# Side-chain swaps in a nanobody against an ArnR1-like protein

The target was an ArnR1-like winged helix-turn-helix domain-containing protein from Bacillales.

Target sequence: MRFIYSILREINEKSLPTAKDYGYKQREFENLIFTLEKEGYVERVLRIDTFFSLKPARLTQKGHELLESLRYFDESYPGKKGLINWLKVEKEESSYAEDIEDY

Starting nanobody, numbered sequentially: QVQLQESGGGLVQAGGSLRLSCAASGTTFSIVIMGWYRQAPGKERELVAGIMKNGRMYYADSVKSRFTISRDNAKNTVYLQMNSLKPEDTAVYYCAAIEYNGVVRLYWGQGTQVTVSS

Computed backbone of the complex, before any changes:
């Protein structure tokens, strides 16, 4: 969920987020963005052959609604430089889903 | 698909209480967040309270000590207990659910009117 909040926020701010900001491979990053576009949250993603750009991209109305629904991530949001570590917190929580007690 | 049905809205005097309910039906096992939003006339919709599947809760500062969100997992239902209601709480209250199974989907209820008279 943290990636989805961050990418919607950064696209809305027109900050031009990159795969490197999240520690993702480029193909993985592009596939995540294409999924958001297919589901109708993002539009105008530029893709021609191997060229990919978020420069013309914007949130749809549905995308703005999703961003607002994820607002509780605002307080922990670190900015672009901290995203790799911020995403790790969510992955670690998922890895311990079956054991929520103190370990 | 997920369907959301709200209930419990109405007219109440200031200082009173209401309890909203939102029942989720359909393919509910992938719901990761349920919450309540409100929209007053001429204002933007705002997040009021939310509850994650792991039990983590969120409250807007304006309602934090007066409203309580809870969930009955057996019934796929969330509740919003609204106490010490004020005229500024008057709004249409919407239930929302976020489903995630590799793809994120946002579902909205139809909304229920809450009116707080002075």
């Amino acid at each position: 969920m943290r990636f989805i909040y961050s990418i919607l926020r950064e696209i809305n701010e027109k900050s031009l987020p990159t795969a490197k900001d999240y520690g993702y491979k480029q193909r993985e990053f592009e596939n995540l963005i294409f999924t958001l576009e297919k589901e109708g949250y993002v539009e105008r993603v530029l893709r021609i052959d191997t060229f990919f750009s978020l420069k013309p991209a914007r949130l749809t109305q549905k995308g703005h609604e999703l961003l607002e629904s994820l607002r509780y991530f605002d307080e922990s949001y670190p900015g672009k430089k901290g995203l790799i570590n911020w995403l790790k917190v969510e992955k670690e929580e998922s890895s311990y889903a079956e054991d929520i007690e103190d370990y | 698909q997920v369907q959301l049905q709200e209930s419990g809205g109405g007219l109440v005097q200031a200082g009173g209480s209401l309890r909203l309910s939102c029942a989720a039906s359909g393919t509910t096992f992938s719901i990761v967040i349920m919450g309540w939003y409100r929209q007053a006339p001429g204002k933007e919709r705002e997040l009021v309270a939310g509850i994650m599947k792991n039990g983590r809760m969120y409250y807007a500062d304006s309602v934090k000590s007066r409203f309580t969100i809870s969930r009955d997992n057996a019934k796929n239902t969330v509740y919003l207990q609204m106490n010490s209601l004020k005229p500024e709480d008057t709004a249409v209250y919407y239930c929302a659910a976020i489903e995630y199974n590799g793809v994120v989907r946002l579902y909205w209820g139809q909304g229920t009117q809450v009116t707080v008279s002075s």

All structures and outcomes reported here were predicted by a model and remain untested by experiment.

## 1. Arg56→Tyr and Arg105→Ser

The mutant combining Arg56→Tyr in CDR2 with Arg105→Ser in CDR3 was predicted to bind far worse than the starting design, which remained the baseline. Arg56 had formed a salt bridge with target Glu93, and Arg105 with target Glu39. Neutral side chains cannot supply such charge pairing, but the mutant could not be placed reliably on the target, leaving its contacts unknown.

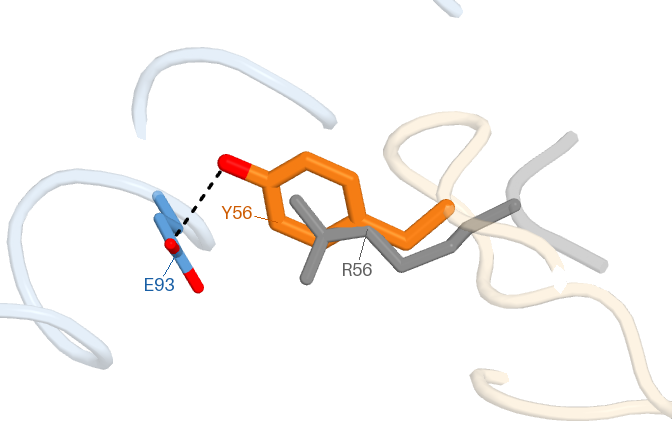
Arg56→Tyr beside target Glu93, with the old side chain gray, the new one orange and the target blue. Throughout, dashed lines are the polar contacts of just the one model drawn; only those that persist from model to model count as bonds in the text.

## 2. Arg56→Lys and Tyr58→Phe

Predicted binding was about the same with the CDR2 swaps Arg56→Lys and Tyr58→Phe, and neither was kept. Lys56 traded the salt bridge to target Glu93 for a hydrogen bond and packing with target Tyr72, against which Phe58 lay as the tyrosine had. These gains may have offset further losses: binder Ile33 left Tyr72, and binder Trp108 lost its hydrogen bond to target Glu65.

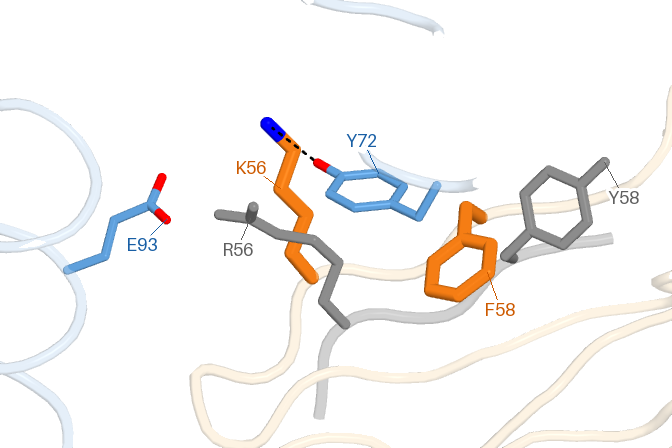
Arg56→Lys and Tyr58→Phe with target Tyr72 and Glu93.

## 3. Arg105→Glu

Arg105→Glu made predicted binding far worse and was discarded. It put a negative charge where the binder had paired with target Glu39, and no dependable bound arrangement emerged. Attraction had probably become repulsion, which suggested that losing Arg105 also contributed to the result for mutant 1.

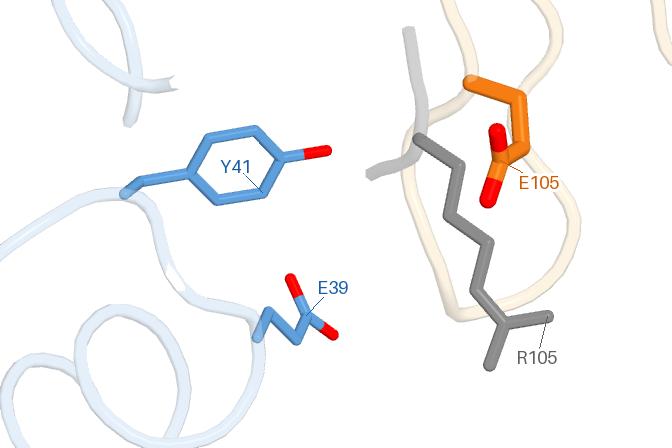
Arg105→Glu with target Glu39 and Tyr41.

## 4. Val32→Thr and Tyr100→Ser

With Val32→Thr in CDR1 and Tyr100→Ser in CDR3, the nanobody was predicted to bind far worse, so the baseline stood. Val32 had only grazed target Met1, whereas Tyr100 had covered target Met1 and Ile4. Removing the ring from this nonpolar patch was a plausible cause, although the swaps were not separated and the mutant's placement was uncertain.

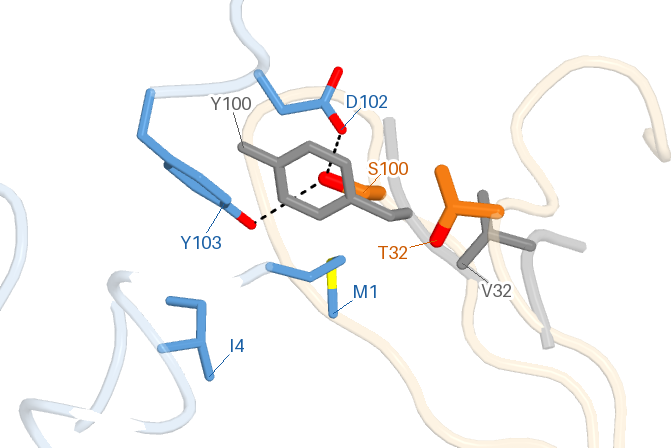
Tyr100→Ser and Val32→Thr with target Met1, Ile4, Asp102 and Tyr103.

## 5. Arg56→Lys

Alone, Arg56→Lys left predicted binding essentially unchanged and was not adopted. Lysine preserved both the salt bridge to target Glu93 and the unfavorable proximity to positively charged target Arg2. As in mutant 2, the hydrogen bond from binder Trp108 to target Glu65 disappeared without evident cost.

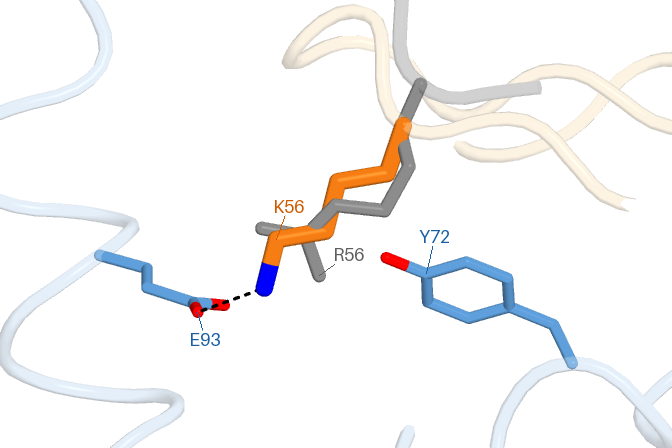
Arg56→Lys with target Tyr72 and Glu93.

## 6. Met52→Pro and Ile98→Val

The mutant carrying Met52→Pro in CDR2 and Ile98→Val in CDR3 was predicted to bind better and became the baseline. Pro52 retained the packing against target Tyr72, while the smaller Val98 met target Leu66 instead of Ser69 and Leu70.

The nanobody also shifted. Its framework Tyr37 exchanged packing against target Ser69 for a new hydrogen bond to that residue, and gained packing against target Glu65 and a hydrogen bond to its backbone. Binder Arg56 left both target Arg2 and Glu93. The more compact side chains may have allowed a better seating, but neither swap could be credited alone.

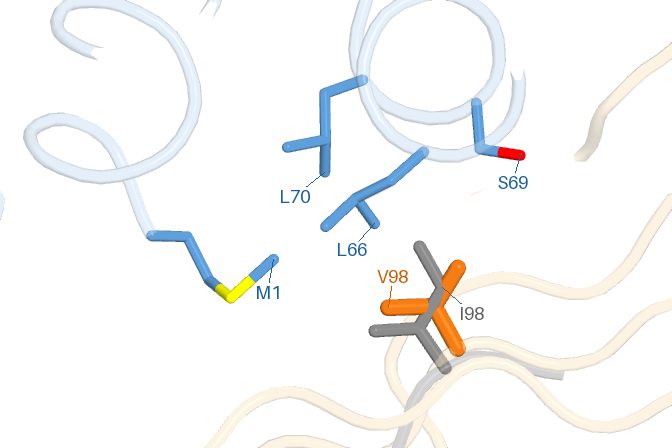
Ile98→Val with target Met1, Leu66, Ser69 and Leu70.

## 7. Pro52→Met and Val104→Ile

Pairing the reversal Pro52→Met with Val104→Ile in CDR3 gave worse predicted binding, and both were dropped. Met52 still lay against target Tyr72. Ile104 kept the backbone hydrogen bond to target Tyr41 but stopped packing against it, reaching target Met1 and Leu70. Binder Tyr37 lost the contacts gained in mutant 6, suggesting that one or both swaps undid the improved seating.

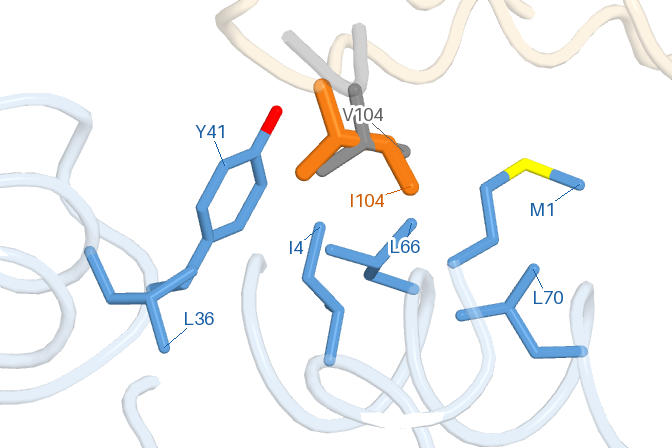
Val104→Ile with target Met1, Ile4, Leu36, Tyr41, Leu66 and Leu70.

## 8. Ile33→Val

After Ile33→Val in CDR1, the nanobody was predicted to bind better, and the swap joined Pro52 and Val98 in the baseline. Both side chains rested against target Tyr72, so the contacts did not explain the gain. Valine, shorter by one carbon, may simply have fitted more easily beside the ring.

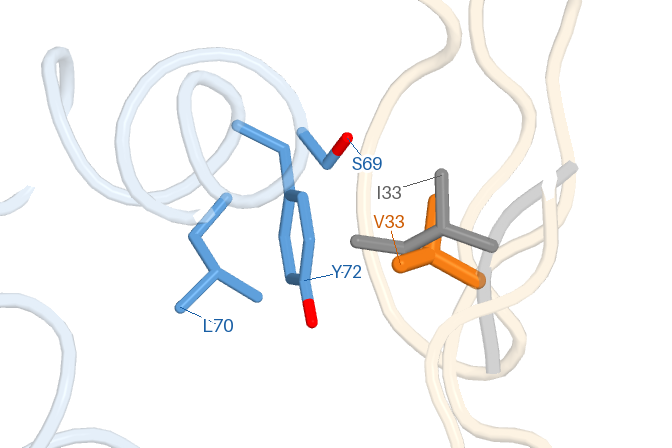
Ile33→Val with target Ser69, Leu70 and Tyr72.

## 9. Tyr59→Val

The CDR2 mutant Tyr59→Val was predicted to bind worse and was set aside. The backbone hydrogen bond from Tyr59 to target Arg71 vanished, and neighboring Tyr58 lost its packing against target Ser69. Valine branches close to the backbone and may have disturbed the alignment of this segment.

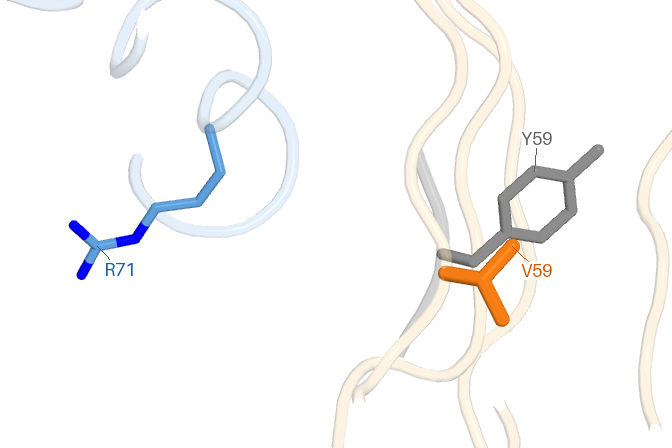
Tyr59→Val with target Arg71.

## 10. Arg56→His

Arg56→His made little difference to predicted binding, and arginine stayed. In this baseline, Arg56 lay against target Glu75 and formed a salt bridge with it. Histidine offered a hydrogen bond to the same glutamate, apparently an adequate substitute.

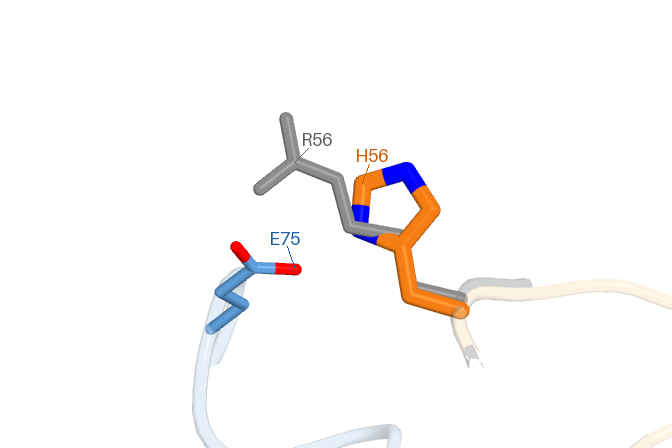
Arg56→His with target Glu75.

## 11. Lys53→Tyr

The CDR2 mutant Lys53→Tyr was predicted to bind about as well as the baseline, which was retained. Neither residue made lasting contact with the target, probably explaining why exchanging a charge for a ring mattered so little.

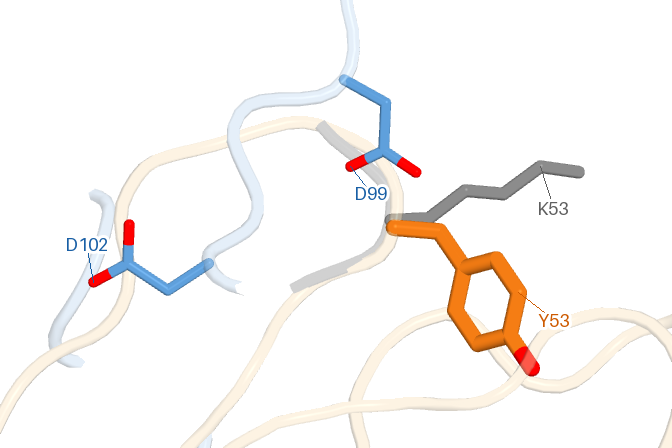
Lys53→Tyr with target Asp99 and Asp102.

## 12. Arg56→Lys

On the updated baseline, Arg56→Lys was again neutral for predicted binding and was not kept. Lysine maintained the salt bridge with target Glu75 without arginine's packing, suggesting that the packing added little.

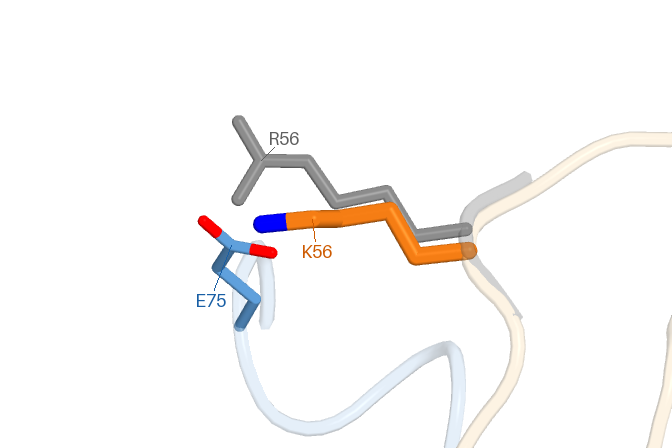
Arg56→Lys with target Glu75.

## 13. Tyr100→Ile

Far worse binding was predicted for Tyr100→Ile, and tyrosine was retained. Isoleucine reached target Met1 but not Ile4, and binder Val104 also lost contact with Met1. Hydrophobicity alone therefore seemed insufficient, and spanning this patch probably required the ring's length and flat face.

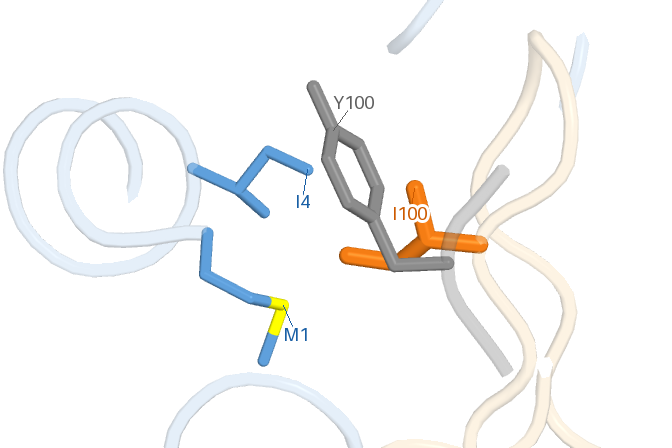
Tyr100→Ile with target Met1 and Ile4.

## 14. Val33→Asn

Val33→Asn worsened predicted binding and was rejected. Asparagine stayed against target Tyr72 and added a hydrogen bond to the backbone of target Ser69, but binder Tyr58 no longer packed against Ser69. The new bond may not have repaid that loss and the cost of stripping water from an amide.

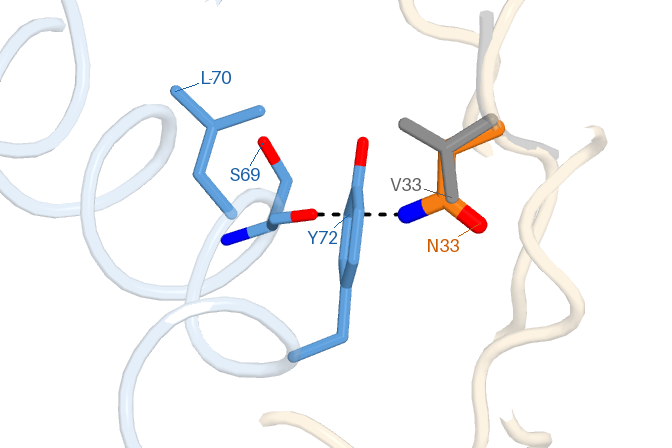
Val33→Asn with target Ser69, Leu70 and Tyr72.

## 15. Asn54→Ser and Tyr100→Ser

Together, Asn54→Ser in CDR2 and Tyr100→Ser produced a mutant predicted to bind worse, leaving the baseline in place. Position 54 only brushed target Tyr72 before and after. Ser100 retained target Met1 but lost Ile4, and binder Val104 stopped packing against target Tyr41. The missing ring was the likelier cause, though the contacts did not explain why the penalty was milder than with isoleucine.

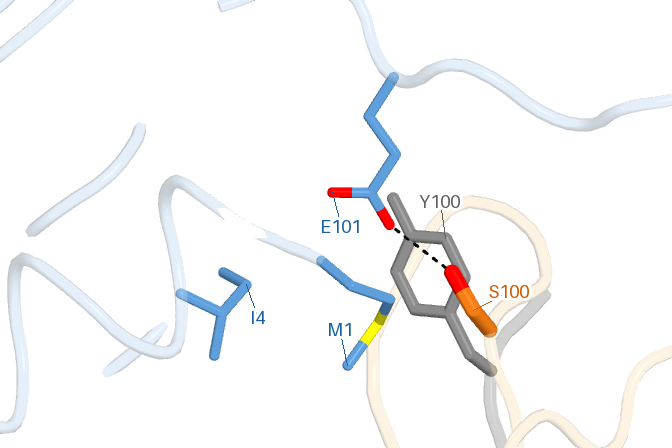
Tyr100→Ser with target Met1, Ile4 and Glu101.

## 16. Asn54→Gly and Leu106→Thr

Predicted binding was far worse with Asn54→Gly and the CDR3 swap Leu106→Thr, and neither was carried forward. Position 54 remained marginal. Leu106 had lain against target Glu65 and Leu66 and made a backbone hydrogen bond to target Tyr41, whereas threonine scarcely reached Tyr41 and Leu66.

Binder Tyr37 also lost a hydrogen bond to target Ser69, binder Leu47 its packing against target Arg71, and binder Arg105 its salt bridge to target Glu39. This spread suggested that leucine anchored the wider interface, although an effect of the flexible glycine could not be excluded.

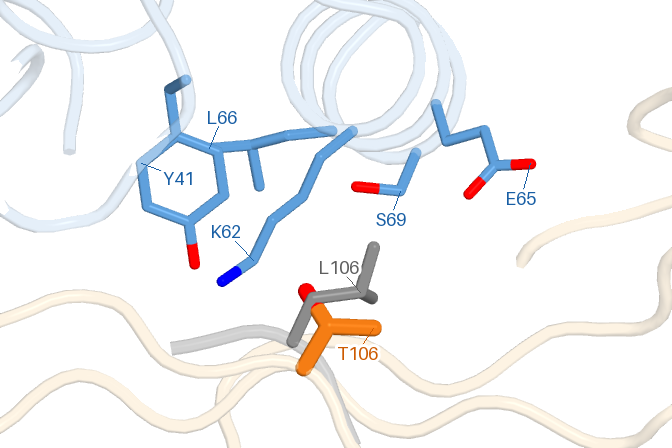
Leu106→Thr with target Tyr41, Lys62, Glu65, Leu66 and Ser69.

## 17. Tyr58→Trp and Tyr100→Ala

The mutant with Tyr58→Trp and Tyr100→Ala was predicted to bind far worse and was discarded. Tyr58 had contacted target Ser69, Arg71 and Tyr72, hydrogen bonding to the Ser69 backbone, but the bulkier tryptophan kept only Tyr72. Ala100 hardly reached target Met1. Binder Leu47 and Val104 also lost their packing against target Arg71 and Tyr41, respectively. Either swap could have contributed.

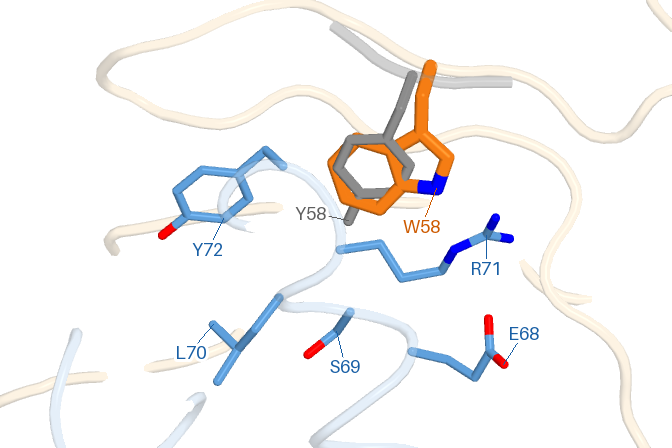
Tyr58→Trp with target Glu68, Ser69, Leu70, Arg71 and Tyr72.

## Final design and target preferences

The best design was mutant 8, carrying Ile33→Val, Met52→Pro and Ile98→Val. It was predicted to bind far better than the starting nanobody, with moderate confidence in the modelled interface.

Final sequence: QVQLQESGGGLVQAGGSLRLSCAASGTTFSIVVMGWYRQAPGKERELVAGIPKNGRMYYADSVKSRFTISRDNAKNTVYLQMNSLKPEDTAVYYCAAVEYNGVVRLYWGQGTQVTVSS

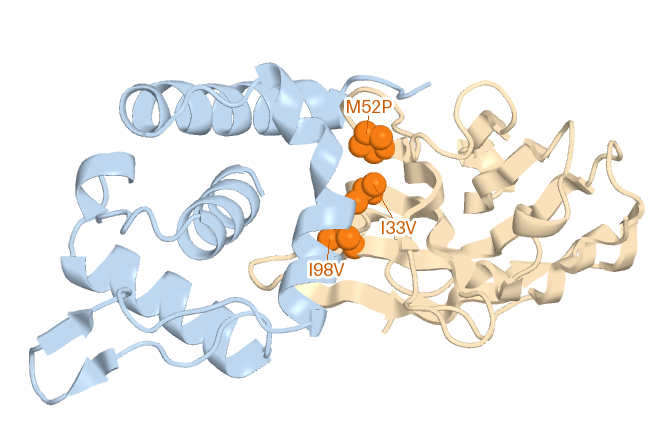
The final complex, with the target pale blue, the binder pale orange and the side chains differing from the start as orange spheres.

The predictions favored a CDR3 that covered target Met1, Ile4, Tyr41 and Leu66 with an aromatic Tyr100 and aliphatic Val98, Val104 and Leu106. Binder positions 104 and 106 added backbone hydrogen bonds to Tyr41, and a positive Arg105 paired with target Glu39.

Along the target's helical stretch from Glu65 to Tyr72, they favored compact, nonpolar Val33 and Pro52 on the binder against Tyr72, with hydrogen bonds from binder Tyr37, Tyr58 and Tyr59. The benefit of Pro52 and Val98 was seen only as a pair. Binder position 56 accepted arginine, lysine or histidine, and position 53 tolerated tyrosine.

The predictions argued against removing the binder's ring at 100, reversing the charge at 105, or placing asparagine at 33 or valine at 59. Less directly, paired swaps cautioned against a small polar residue at 106 and extra bulk at 58 or 104.